# Side-chain changes in a minibinder against a ParB/Sulfiredoxin domain-containing protein

The target was a ParB/Sulfiredoxin domain-containing protein from Pseudomonadota.

Target sequence: MESLEINLAEIYVPTKRRGLLDSGKAEALAESILEDGLRTPIQVRRDNDRYVLIEGLHRLEAMKALGENTIDALIVAPRRH

Starting binder sequence: DIYVNFIFNKKKENGHRVNVFLLSNGIVAVRVKDKKGRVIRKEKQRVELPITKEDVLKLVSNFSEYLTDEDVEEVLSNVPQ

Every structure and effect described here came from computational prediction, not measurement.

## Around the target's Glu27, Glu31 and Glu35

The R46A mutant underperformed the starting design in predicted binding. Arg46, on the binder's fourth strand, had formed a salt bridge with Glu31 on a target helix. Alanine has neither the reach nor the charge for that pairing, which may be why the mutant could not be placed reliably on the target.

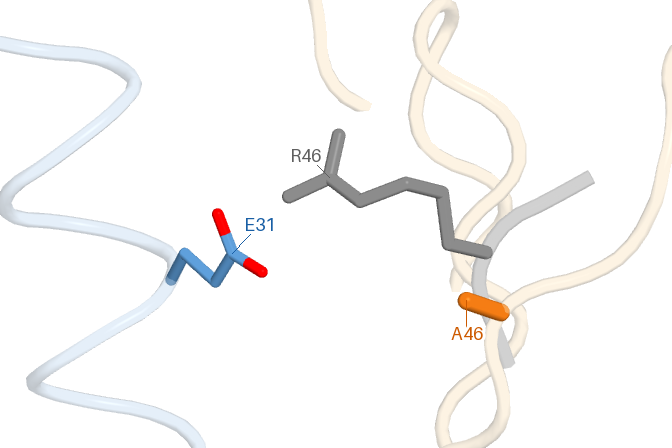
R46A beside target Glu31, with the old side chain in gray, the new one in orange and the target residue in blue. Only one of the repeated predictions is pictured each time, with dashes for its possible hydrogen bonds; the discussion ignores those that don't recur across predictions.

Between Y3R and the starting design, the predicted binding advantage went to the starting design. From a binder loop, Tyr3 had rested against target Ala26, Glu27 and Ala65 and hydrogen-bonded to the backbone of Glu61. The arginine mutant had no dependable bound structure, though a long, charged side chain plausibly fitted poorly beside the two alanines.

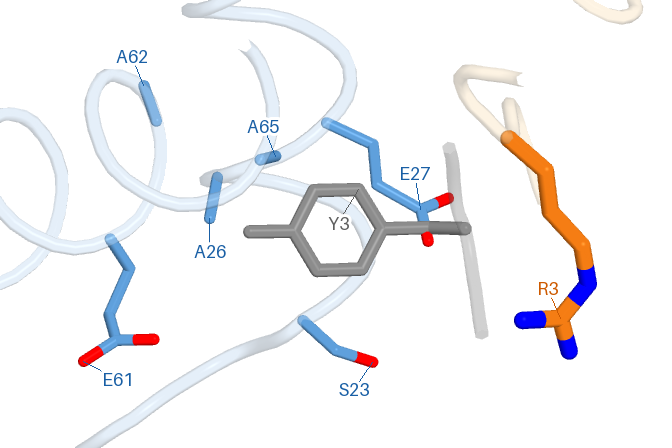
Y3R with target Ser23, Ala26, Glu27, Glu61, Ala62 and Ala65.

Making K44Y and R46Y together was expected to compromise binding relative to the starting design. On the binder's fourth strand, Lys44 had formed salt bridges with target Glu31 and Glu35, and Arg46 with Glu31. Tyrosines cannot supply that charge pairing, a likely reason why no convincing complex emerged, although the cost of K44Y alone remained unknown.

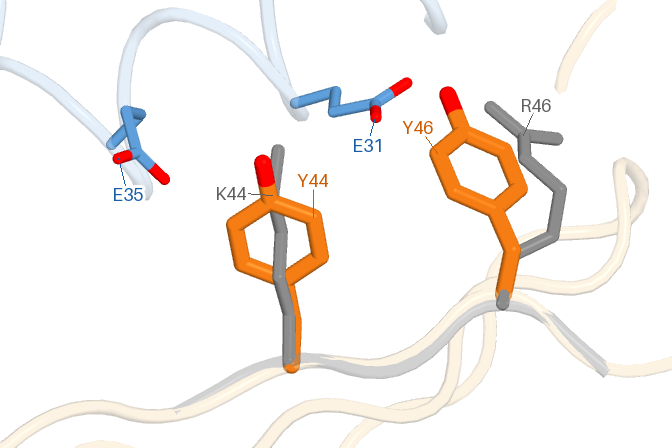
K44Y and R46Y, laid onto the earlier design's pose, with target Glu31 and Glu35.

Following I27L, on the binder's third strand, the modelled complex was about as stable as before. Leucine lay against target Glu31 just as isoleucine had, consistent with their similar size and nonpolar character. Elsewhere, binder Tyr3 picked up a contact with target Ser23, while binder Lys42 stopped packing against target Glu35. The change was not kept.

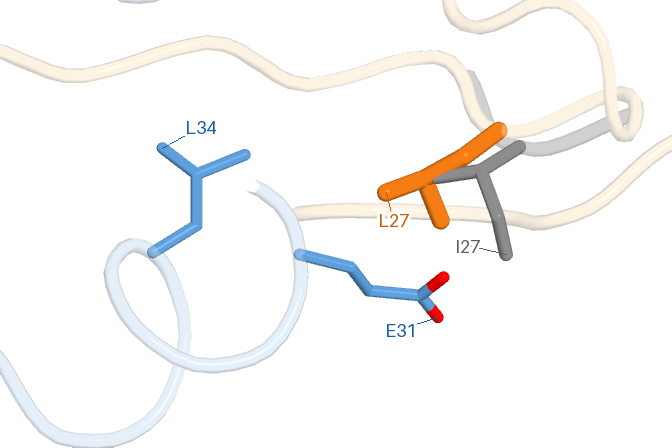
I27L with target Glu31 and Leu34.

Applied together to the starting design, N25K and I27K were predicted to be detrimental to binding. Binder loop residue Asn25 had touched target Glu27, made a backbone hydrogen bond to it and also hydrogen-bonded to Glu31, the residue against which binder Ile27 lay. The mutant's placement was uncertain, so neither change could be singled out. Adding positive charge near glutamates was evidently no guarantee of improvement.

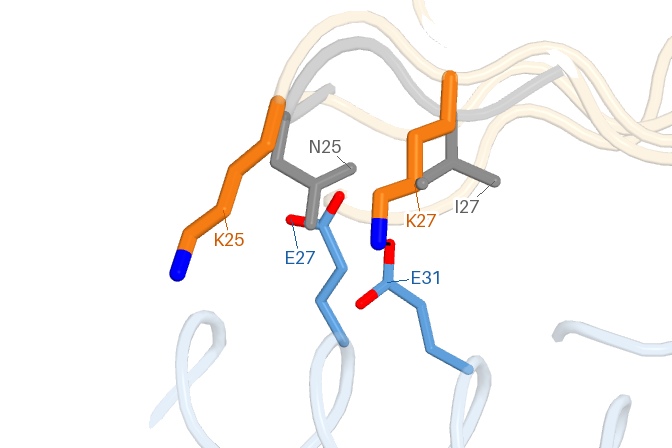
N25K and I27K with target Glu27 and Glu31.

## The middle strands, facing target Leu34 and Glu68

The L23F mutant outperformed the starting design in predicted binding and became the best design so far. On the binder's second strand, Leu23 had contacted target Glu27 and Glu31, whereas phenylalanine reached Ala30 and Leu34 as well. The larger ring probably helped by covering more nonpolar surface along the helix. The gain came even though binder Tyr3 lost its contacts with target Ala26, Glu27 and Glu61.

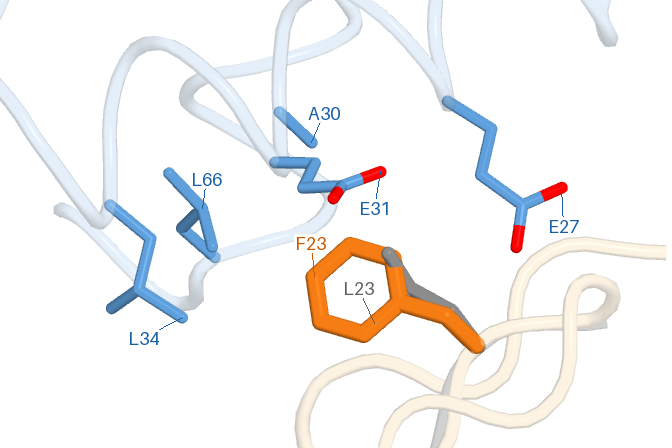
L23F with target Glu27, Ala30, Glu31, Leu34 and Leu66.

When K33Y was set against the best design so far, the latter held a large advantage in predicted binding. Lys33, on the binder's third strand, had formed a salt bridge with Glu68 in a target loop. Tyrosine replaced a flexible, charged chain with a bulky, neutral ring, but without a trustworthy bound structure it was unclear which difference mattered.

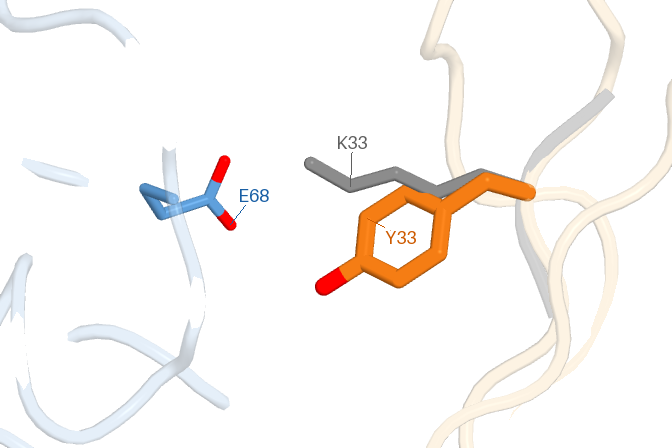
K33Y, laid onto the earlier design's pose, with target Glu68.

With K33S made instead, the prediction was that binding would be severely compromised. This mutant also gave up the salt bridge to target Glu68 and had no well-defined position on the target. Since serine is small, bulk alone could not explain both results. Losing a long, flexible polar side chain was one possible common cause.

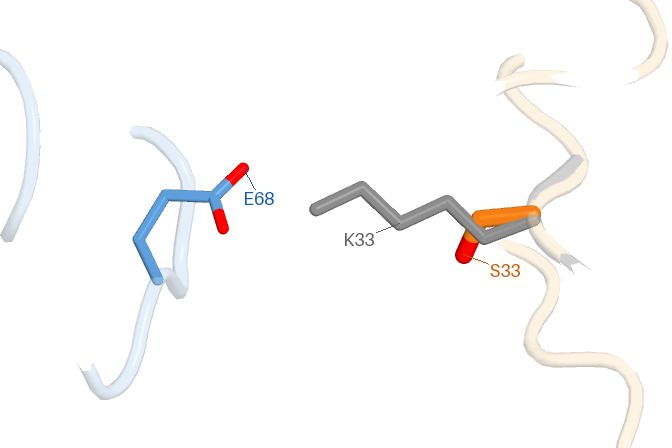
K33S, laid onto the earlier design's pose, with target Glu68.

After A29E, the computed complex was far less stable than that of the best design so far. Ala29, on the binder's third strand, had only grazed target Leu34. The glutamate could not be placed with confidence, but it would presumably have pushed a negative charge toward that leucine and close to target Glu31. L23F remained the only change carried forward.

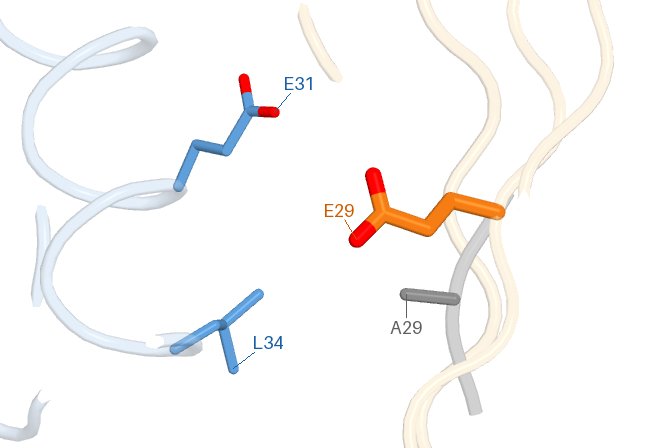
A29E with target Glu31 and Leu34.

## The binder's N-terminal loop and Arg31

Applied to the L23F design, Y3G was predicted to benefit binding, and it was kept. Binder Tyr3 no longer had any steady contact in this background, and glycine merely brushed target Glu27. The gains appeared elsewhere: binder Ile2 met target Ser23, while the backbone hydrogen bond from binder Asn25 to target Glu27 and the salt bridge from binder Arg46 to target Glu31, both seen at the start, returned. Removing an idle ring and loosening the loop may have let the binder settle more favorably.

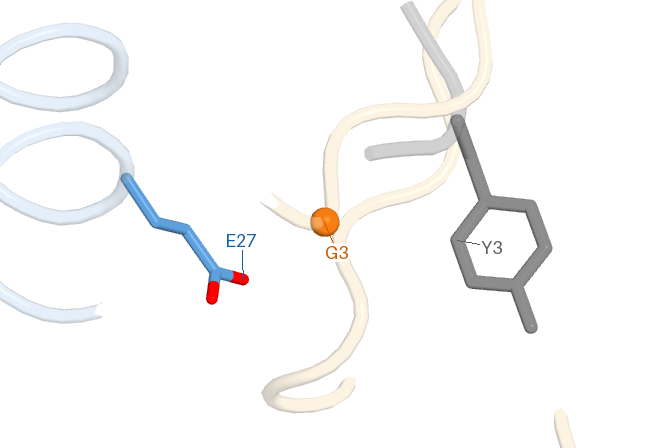
Y3G beside target Glu27, with the old binder laid onto the new pose.

The mutant combining I2L and R31Q greatly underperformed the best design so far in predicted binding. In the binder's loop, Leu2 kept isoleucine's contacts with target Ser23, Ala26 and Ala65 but lost Glu61. On the third strand, Gln31 still touched target Leu34 but lacked arginine's salt bridge to Glu68 and its hydrogen bond to the Leu66 backbone. Binder Asn25, Lys42 and Arg46 also lost polar links to the target. The disruption thus spread across the interface, and it could not be assigned to either change alone.

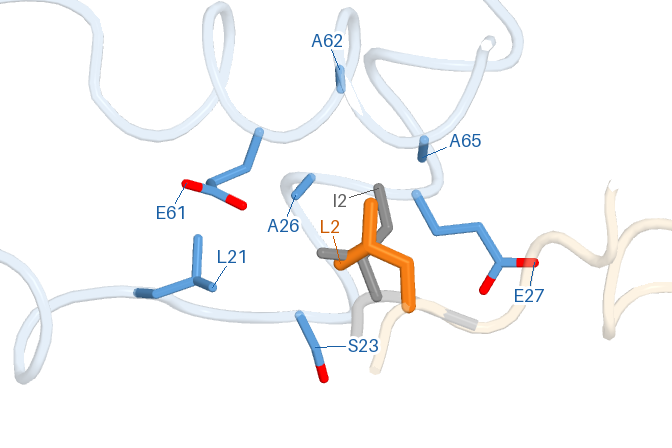
I2L with target Leu21, Ser23, Ala26, Glu27, Glu61, Ala62 and Ala65.

## Around target Leu66 and Gly67, and farther afield

For F21W with N25K versus the best design so far, the predicted binding advantage went to the mutant, and both changes were carried forward. On the binder's second strand, Trp21 preserved phenylalanine's packing against target Leu34 and Leu66 and added a hydrogen bond to the Leu66 backbone, as binder Arg31 lost its own. Binder Lys25 kept asparagine's contacts with target Glu27 and gained a salt bridge to Glu31. Binder Val4 and Lys44 also gained packing against target Glu27 and Glu35, respectively. Either change could have driven the improvement, but the result suggested that I27K, or its pairing with Lys25, had been the trouble earlier.

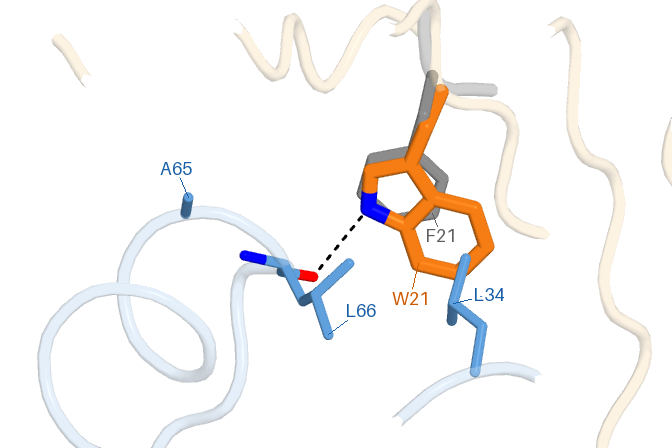
F21W with target Leu34, Ala65 and Leu66.

Making F6K and W21V was expected to leave binding essentially untouched. On the binder's first strand, Phe6 had lain against target Leu66 and Gly67, whereas lysine reached only Gly67. Binder Val21 still touched target Leu66 but lost the hydrogen bond and the Leu34 contact. New interactions may have compensated: binder Asn9 and Asn19 hydrogen-bonded to the backbones of target Gly67 and Leu66, respectively, and binder Ala29 settled against target Leu34. Neither change was kept.

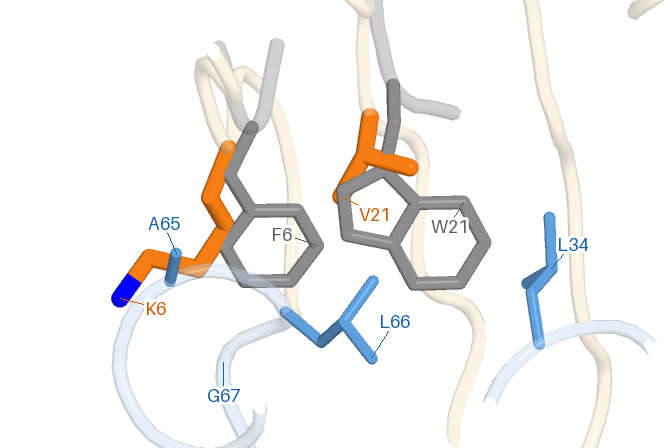
W21V and F6K with target Leu34, Ala65, Leu66 and Gly67.

Following V75I, the modelled complex was about as stable as that of the best design so far. Neither valine nor isoleucine made steady contact with the target from this position in the binder's second helix, so the extra carbon probably had little to act on. Valine stayed.

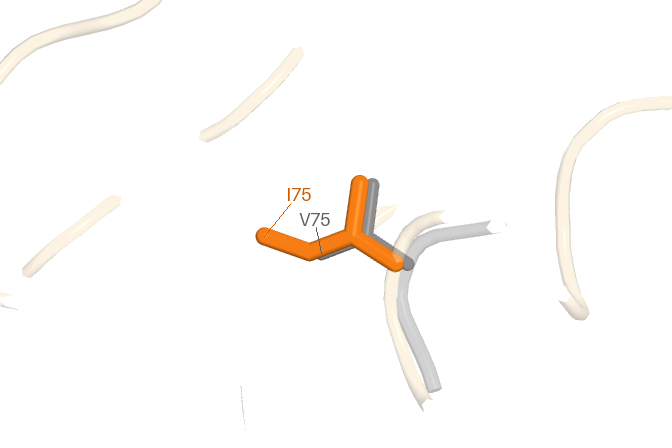
V75I, with no target residue close enough to be drawn.

Applied to the best design so far, F6L was predicted to be beneficial for binding and was carried forward. Where binder Phe6 had pressed against target Leu66 and Gly67, leucine only skimmed Ala65, Leu66 and Gly67. These lighter contacts did not explain the gain, although a smaller nonpolar side chain may have been easier to accommodate where the target helix gives way to a loop.

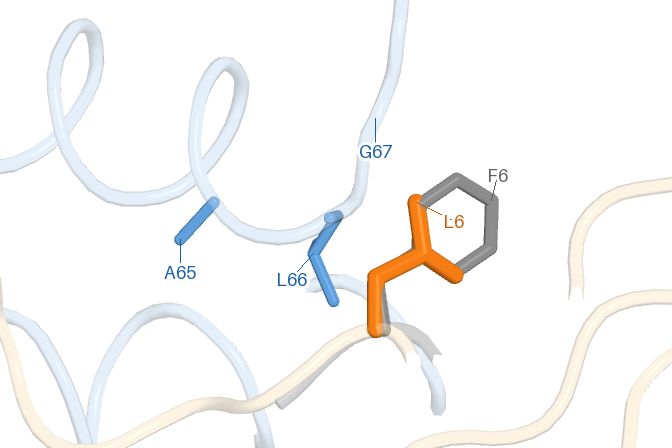
F6L with target Ala65, Leu66 and Gly67.

The K33Q mutant roughly paralleled the best design so far in predicted binding and was not kept. Binder Gln33 lost lysine's salt bridge to target Glu68 and made no steady contact in its place, so that bridge appeared dispensable here. Glutamine's length and polarity may have suited the position better than tyrosine or serine, or the changes adopted since those mutants may have made the binder more tolerant.

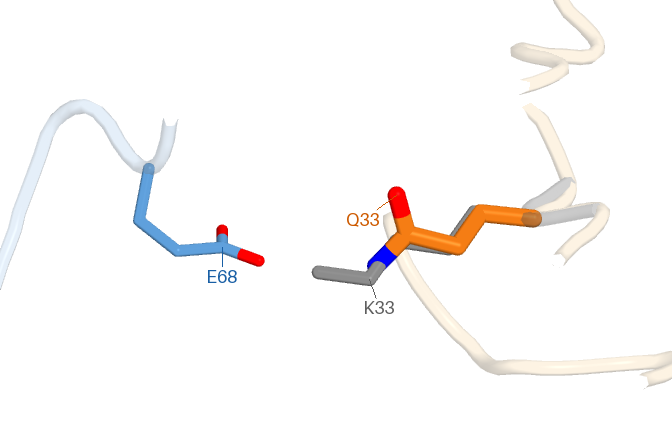
K33Q with target Glu68.

Comparing L6Y with the best design so far gave the predicted binding advantage to the existing design. Binder Tyr6 packed against target Gly67 alone, replacing leucine's light touch on Ala65, Leu66 and Gly67. Both aromatic residues had now fared worse than leucine, suggesting that a rigid ring suited this spot less well.

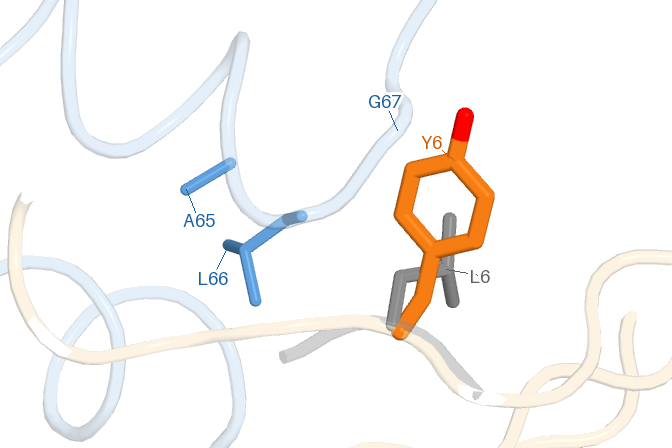
L6Y with target Ala65, Leu66 and Gly67.

With W21F and V75I made together, binding was expected to remain about the same, and neither change was adopted. Binder Phe21 still lay against target Leu34 and Leu66, and binder Arg31 took over the hydrogen bond to the Leu66 backbone, while Ile75 again had no steady contact. Because V75I alone had been neutral, tryptophan seemed to offer little over phenylalanine. This hinted that N25K had mattered more in the earlier pairing with F21W, though it was never tested alone.

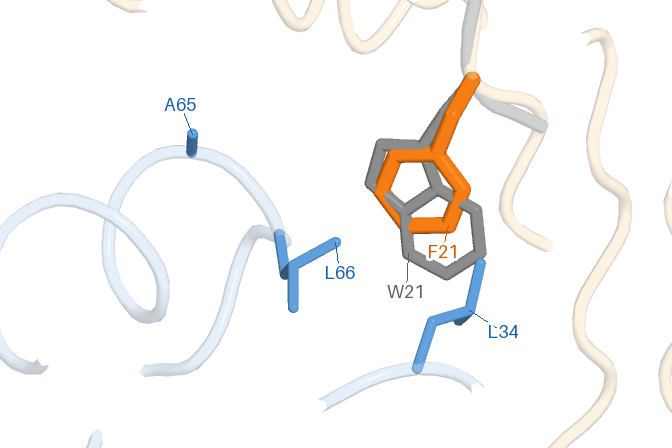
W21F with target Leu34, Ala65 and Leu66.

## The interface as a whole

The best design overall carried Y3G, F6L, F21W, L23F and N25K. Its predicted binding was far better than that of the starting design, and its interface was modelled with confidence.

Final binder sequence: DIGVNLIFNKKKENGHRVNVWLFSKGIVAVRVKDKKGRVIRKEKQRVELPITKEDVLKLVSNFSEYLTDEDVEEVLSNVPQ

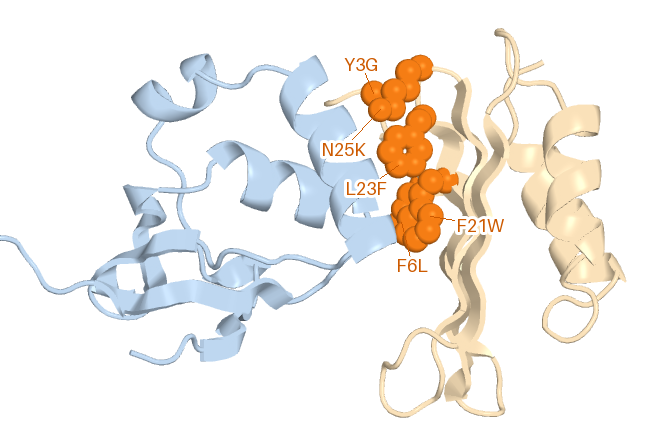
The whole final complex, with the target in pale blue, the binder in pale orange and the side chains that differ from the start as orange spheres.

The predictions favored a binder that covered the target's nonpolar patch and met the neighboring glutamates with polar or positive groups. Phenylalanine at binder position 23 reached target Ala30 and Leu34, and either tryptophan or phenylalanine at 21 covered Leu34 and Leu66. Binder Lys25, Lys44 and Arg46 paired with target Glu31, Lys44 also reached Glu35, and binder Ser24 hydrogen-bonded to target Glu27. Binder Arg31 and Lys33 met target Glu68, although glutamine was tolerated at 33 in the final background.

Elsewhere on the binder, the predictions favored glycine at 3, with Ile2 lying against target Ala26, Ala62 and Ala65, along with leucine at 6 and a branched nonpolar residue at 27. They disfavored stripping positive charge from the fourth strand, arginine at 3, aromatic rings at 6, glutamate at 29, tyrosine or serine at 33, and the pairings of I2L with R31Q and N25K with I27K.